The starting design is an 85-residue, three-helix minibinder set against a bacterial DUF1284 domain-containing protein.

Target sequence: MKDLSRRTVLKLGTVGLAGSALPALSSGSENTSKACDGLCNAALTLRAHQLLSVVCVLGGANCPLIESGKAKEILQRLGSDPTTAIRLMSNADEIPHYTKLGPSAKVSQDAQEVLNRKRDLDVLQRLGLAPGDTRRARYLYELLFKRIETLKGICAHDTQGWEGCPLAKSGAYERVRAKGWKTVVYLRTNQEREQYRRRSVQSADKDERLFVRPHHLMCLSCWYAGGKNRSPRSNDTLFEIWQRIRREPDVSITLVEGTCMACDCCDGFHPANGRCVHSCGLIRDYKKDLDVFQKLGLMPGATMKARELFALLFQRIPSTRDICAYGDGIERSEEWKICSGPDGNPGYAATRQTGIFN

Starting design: MARPRRLVERLDQRLKRMQRHGATREHLAIFLRDMVEDMEEIIDVVDDTDENSDDPAELRAAEEVWQYALPVFQEFLRFARAELA

Every structure and binding outcome here is a computed prediction, and none comes from an experiment.

Helix 1 of the binder lies along a largely polar surface that includes the target's R199, D207 and D264. Helices 2 and 3 meet the target's N-terminal helix, placing hydrophobic side chains against its L10 and L17 and acidic ones near its R6 and R7. Each variant is made from, and compared with, the best design so far, called the template.

## Variant 1: helix 2

Q: What does E40P/D50A do to the starting design?

A: It is predicted to bind more weakly. The binder's E40 only grazes the target's R7 and L10, and proline settles against L10. Alanine at 50 gives up a salt bridge to the target's R6. Either that lost charge pair or proline's tendency to disrupt a helix could be responsible. The template stays.

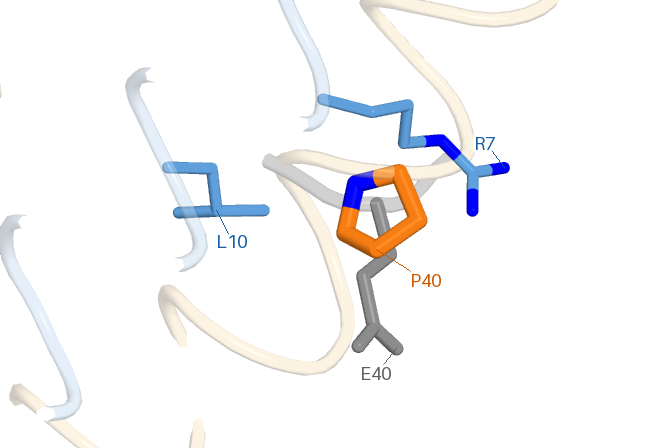
E40P beside the target's R7 and L10, with the old side chain in gray, the new one in orange and target residues in blue. The close-ups each come from a single predicted structure, whose polar contacts are dashed; a bond that most other predictions lack is treated as absent in the text.

## Variant 2: position 13

Q: How does Q13H, in helix 1, fare?

A: It ranks higher and becomes the template. Glutamine rests against the target's F211 and V256 and hydrogen-bonds to the backbone of T259. Histidine keeps the nonpolar contacts without that bond, which suggests that a flat ring suits this patch well enough to outweigh the missing bond.

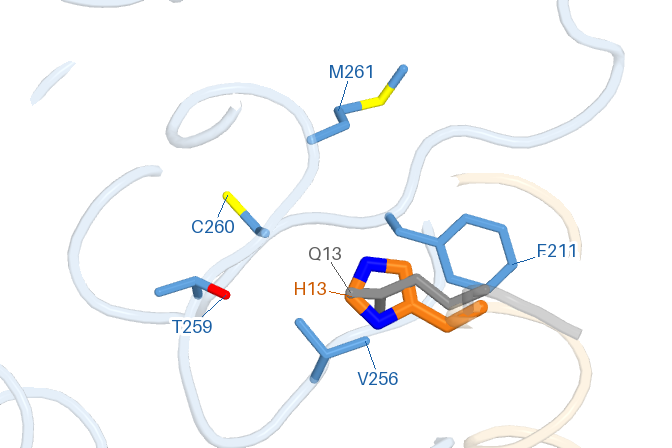
Q13H among the target's F211, V256 and T259.

## Variant 3: helices 1 and 3

Q: What follows from R17S/L77M?

A: A large predicted loss, and the model cannot place the binder with confidence. In the template, R17 hydrogen-bonds to the target's T259 and the backbone of C260, lies against F269 and forms a salt bridge with D264. The binder's L77 covers the target's G13 and L17. Serine is too short to replace arginine's network, making it the likelier cause, though both mutations arrive together.

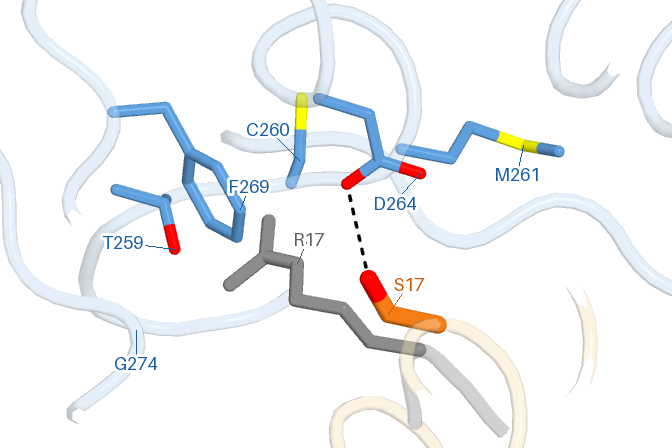
R17S with the target's T259, C260, D264 and F269.

## Variant 4: position 26

Q: Does the charge reversal E26R, in helix 2, matter?

A: Predicted binding is essentially unchanged, so the template stays. Glutamate only brushes the target's P23 and A35, and arginine finds no lasting partner. This position seems too peripheral for its charge to count.

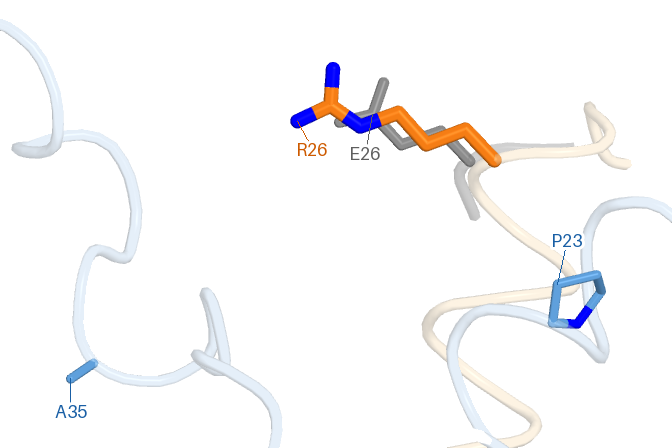
E26R near the target's P23 and A35.

## Variant 5: helices 1 and 2

Q: And R20E/I43Q?

A: This variant ranks far lower, with no reliable placement on the target. The template's R20 forms salt bridges with the target's D207 and D264 and hydrogen-bonds to S203, while its I43 nestles against the target's R6, R7 and L10. Glutamate would face like charges, and glutamine would put a polar group into a greasy contact. Either could do the damage.

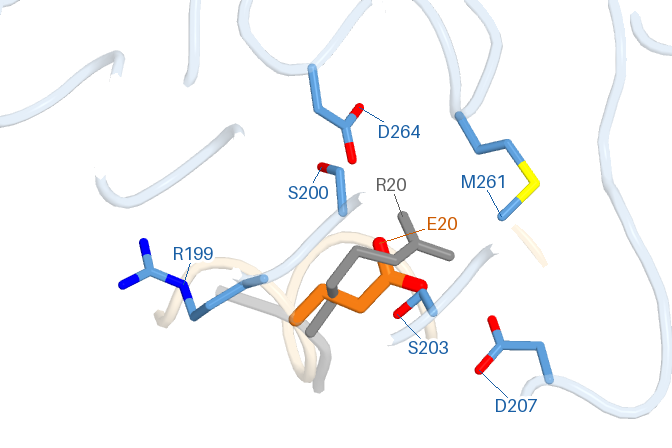
R20E near the target's S203, D207 and D264, with the variant superimposed on the earlier design's pose.

## Variant 6: positions 6 and 77

Q: What happens with R6F/L77M, in helices 1 and 3?

A: It ranks about level with the template and is not kept. The binder's R6 touches the target's M299 and P300, whereas phenylalanine touches just P300. Methionine at 77 holds on to the target's L17 and exchanges G13 for T14. Its apparent tolerance here points further toward R17S as the trouble in variant 3.

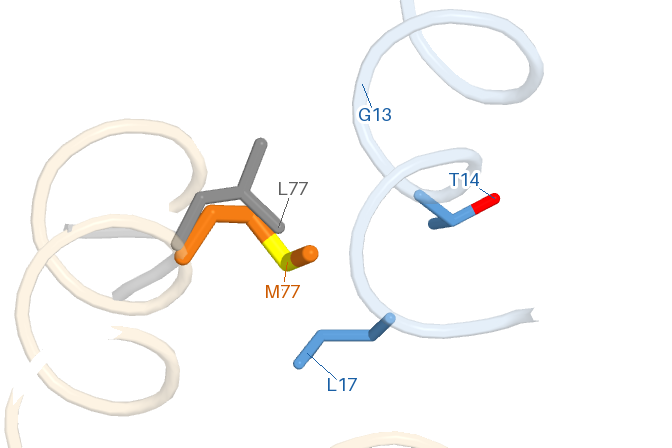
L77M beside the target's G13, T14 and L17.

## Variant 7: phenylalanines

Q: How does R17F/L77F compare?

A: It is a poorer predicted binder. F17 lies against the target's Y196, D264, F269 and P271, but cannot make arginine's hydrogen bonds or salt bridge. F77 retains the target's G13 and L17 and adds T14. The added packing probably fails to repay the polar bonds lost at 17, although F77 may also contribute.

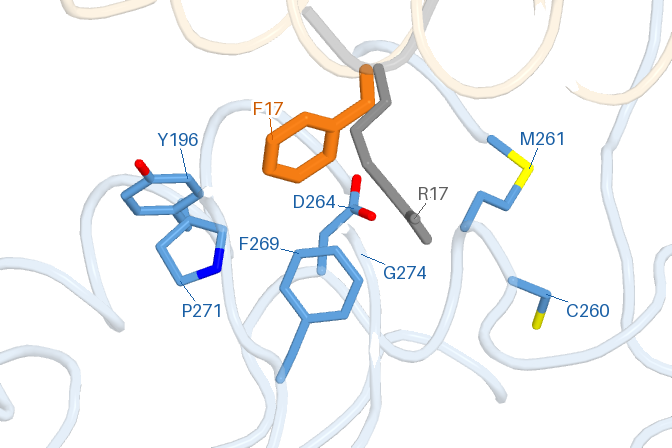
R17F among the target's Y196, D264, F269 and P271.

## Variant 8: helices 2 and 3

Q: What comes of D50E/Y68R?

A: The pair is predicted to improve binding and becomes the template. E50 preserves aspartate's salt bridge to the target's R6 with a longer side chain. R68 replaces tyrosine's hydrogen bond to the target's R209 with a nearby like charge, normally unfavorable. Elsewhere, the binder's R6 gains a salt bridge to the target's E257, while the binder's D12 loses its own to R209. These contacts do not readily explain the gain.

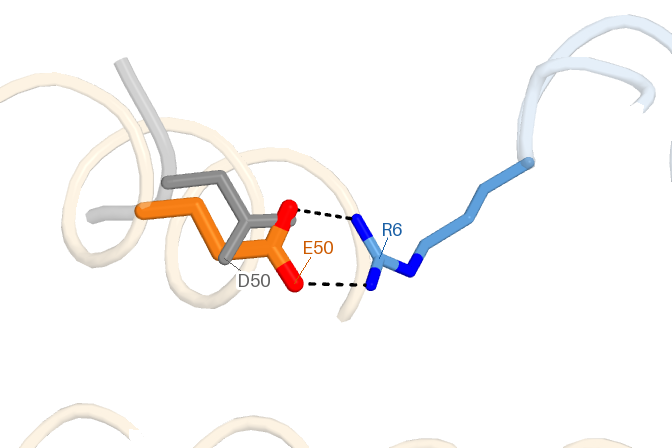
D50E beside the target's R6.

## Variant 9: positions 6 and 12

Q: What about R6Q/D12I, both in helix 1?

A: This variant is predicted to bind more tightly, and both mutations are carried forward. Q6 gives up the salt bridge to the target's E257, keeps P300 and adds M299. D12 leans on the target's F211, while isoleucine only skims F211 and R209. Neutral side chains may suit these partly nonpolar spots, but neither mutation can be credited alone.

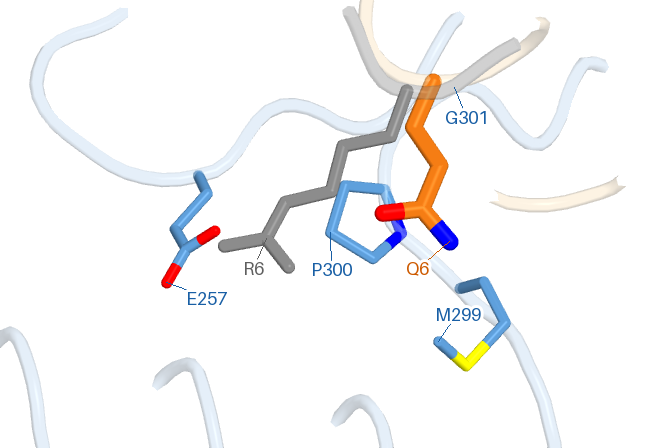
R6Q near the target's E257, M299 and P300.

## Variant 10: position 17

Q: What does R17H do by itself?

A: It is predicted to impair binding. Histidine touches the target's Y196 and F269 and hydrogen-bonds to D264, but the salt bridge and the bonds to T259 and C260 disappear. This single mutation suggests that arginine's reach and charge matter, consistent with the serine and phenylalanine variants.

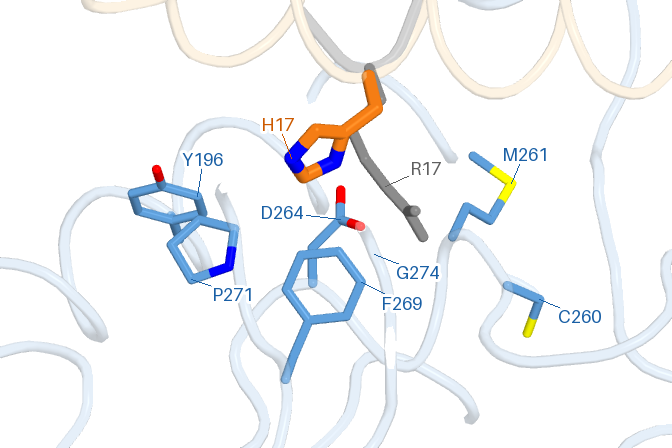
R17H among the target's Y196, C260, D264 and F269.

## Variant 11: positions 21 and 77

Q: Where does H21W/L77A, in helices 1 and 3, rank?

A: Below the template. H21 sits against the target's Y196 and hydrogen-bonds to R199 and D264. Tryptophan keeps the D264 bond, bonds to R199 through the backbone and spreads onto F269 and P271, while the binder's R17 loses its packing against D264. A77 scarcely reaches the target's G13 and L17, which leucine covers. Crowding at 21 and a gap at 77 are both plausible causes.

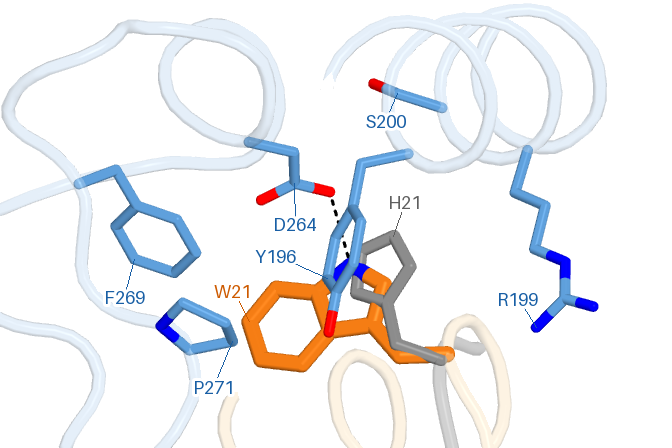
H21W with the target's Y196, R199, D264, F269 and P271.

## Variant 12: tyrosines

Q: How does helix 1 take E9Y/I12Y?

A: The result is a predicted loss. E9 forms a salt bridge with the target's R209 and touches T254 and G301. Y9 instead lies against V256, P300 and G301 and hydrogen-bonds to the backbone of E257. Y12 meets R209 and F211 more fully than isoleucine does. The new contacts may not make up for the missing salt bridge.

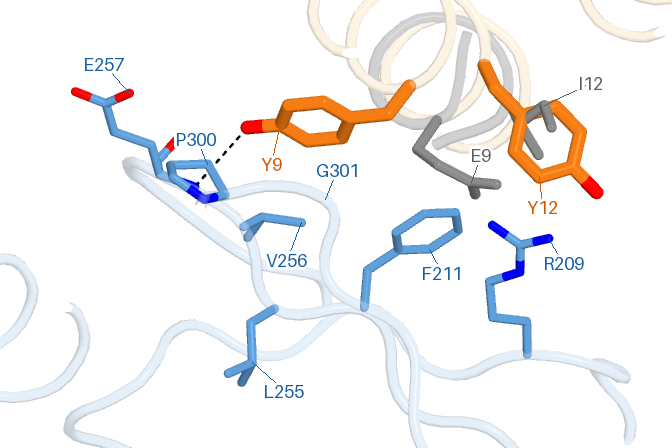
E9Y/I12Y near the target's R209, F211, V256, E257 and P300.

## Variant 13: positions 6 and 27

Q: What is the effect of Q6R/H27Q, in helices 1 and 2?

A: Binding is predicted to weaken. The restored arginine touches the target's P300 but not M299, and does not recover the E257 salt bridge. H27 rests on the target's P271 and A272; glutamine keeps A272 and trades packing against P271 for a hydrogen bond to its backbone. Reduced packing at either site could explain the result.

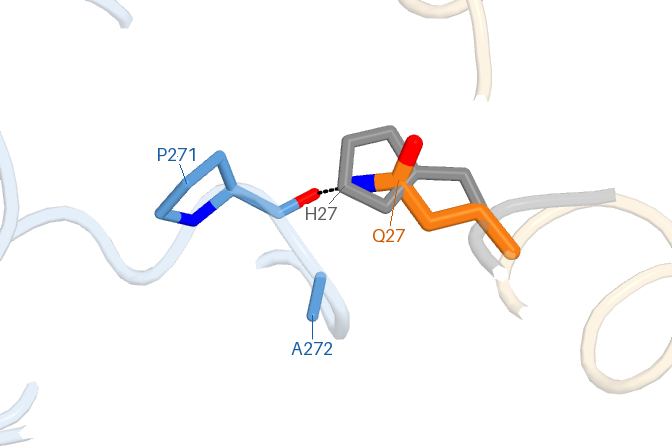
H27Q beside the target's P271 and A272.

## Variant 14: positions 6 and 32

Q: And Q6P/L32W, in the same two helices?

A: This is a poorer predicted binder than the template. Proline lets go of the target's M299 and hardly meets P300. The binder's L32 touches the target's L25, whereas tryptophan reaches T14 and L17 instead, and the neighboring R33 loses its salt bridge to the target's D37. Proline may unsettle helix 1, or the bulky ring may displace helix 2.

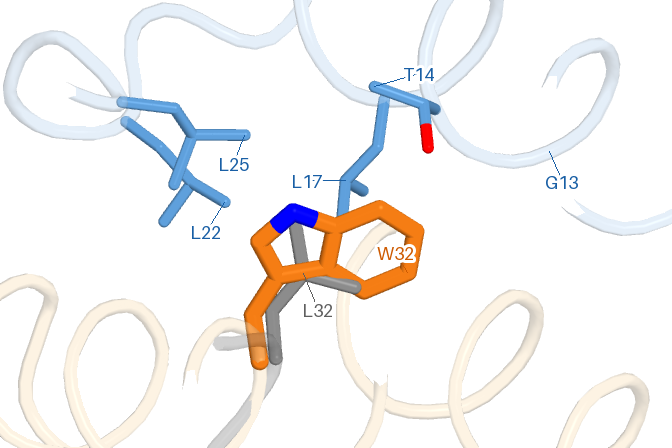
L32W among the target's T14, L17 and L25.

## Variant 15: position 9

Q: What does E9Y do without I12Y?

A: It ranks lower than the template. Tyrosine keeps glutamate's contacts with the target's T254 and G301 and lies against R209, but cannot pair with its charge. Both Y9 variants lack that salt bridge, so an acid appears to suit this position better.

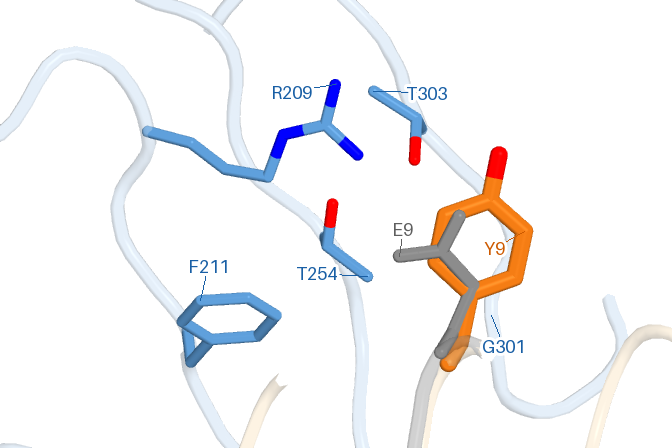
E9Y near the target's R209, T254 and G301.

## Variant 16: helix 3

Q: What happens with L70A/F73P?

A: Predicted binding hardly moves, and the template stays. The binder's L70 only brushes the target's V9, and alanine makes no lasting contact. F73 lies against the target's L10 and G13, while proline keeps only L10. Such tolerance of a proline within a helix is surprising, and the contacts do not clearly account for it.

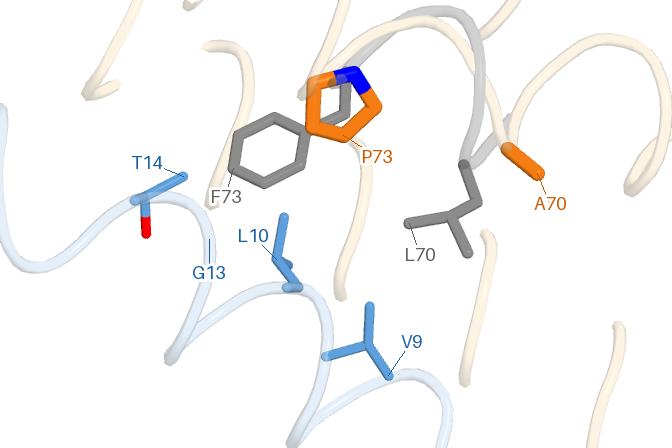
L70A/F73P beside the target's V9, L10 and G13.

## What the target wants

The best design overall is variant 9, which carries R6Q/D12I/Q13H/D50E/Y68R. It ranks far higher than the starting design, and its interface is predicted with confidence.

Final design: MARPRQLVERLIHRLKRMQRHGATREHLAIFLRDMVEDMEEIIDVVDDTEENSDDPAELRAAEEVWQRALPVFQEFLRFARAELA

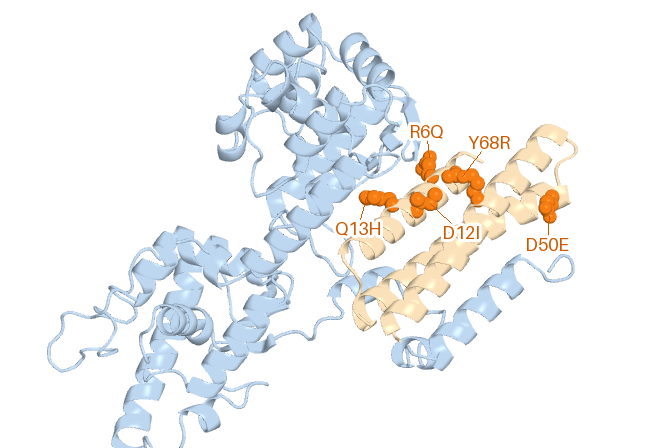
The final complex, with the target in pale blue, the binder in pale orange and side chains that differ from the start as orange spheres.

On helix 1, the predictions favor arginine at 17 to reach the target's T259, C260 and D264, glutamate at 9 opposite its R209, and histidine at 13 against its F211 and V256. Single mutations support each of these. With evidence only from paired mutations, they also favor arginine at 20 for the target's D207 and D264, histidine at 21, and the combination of Q6 and I12.

On helices 2 and 3, the favored design keeps hydrophobic side chains at 43 and 77 against the target's L10 and L17, with acids at 44, 47, 50 and 63 facing its R6 and R7. E50 and R68 are favored as a pair, while positions 26, 70 and 73 appear tolerant.

The predictions argue against shortening the side chain at 17, putting an acid at 20, or trading the salt bridges at 9 and 17 for aromatic packing.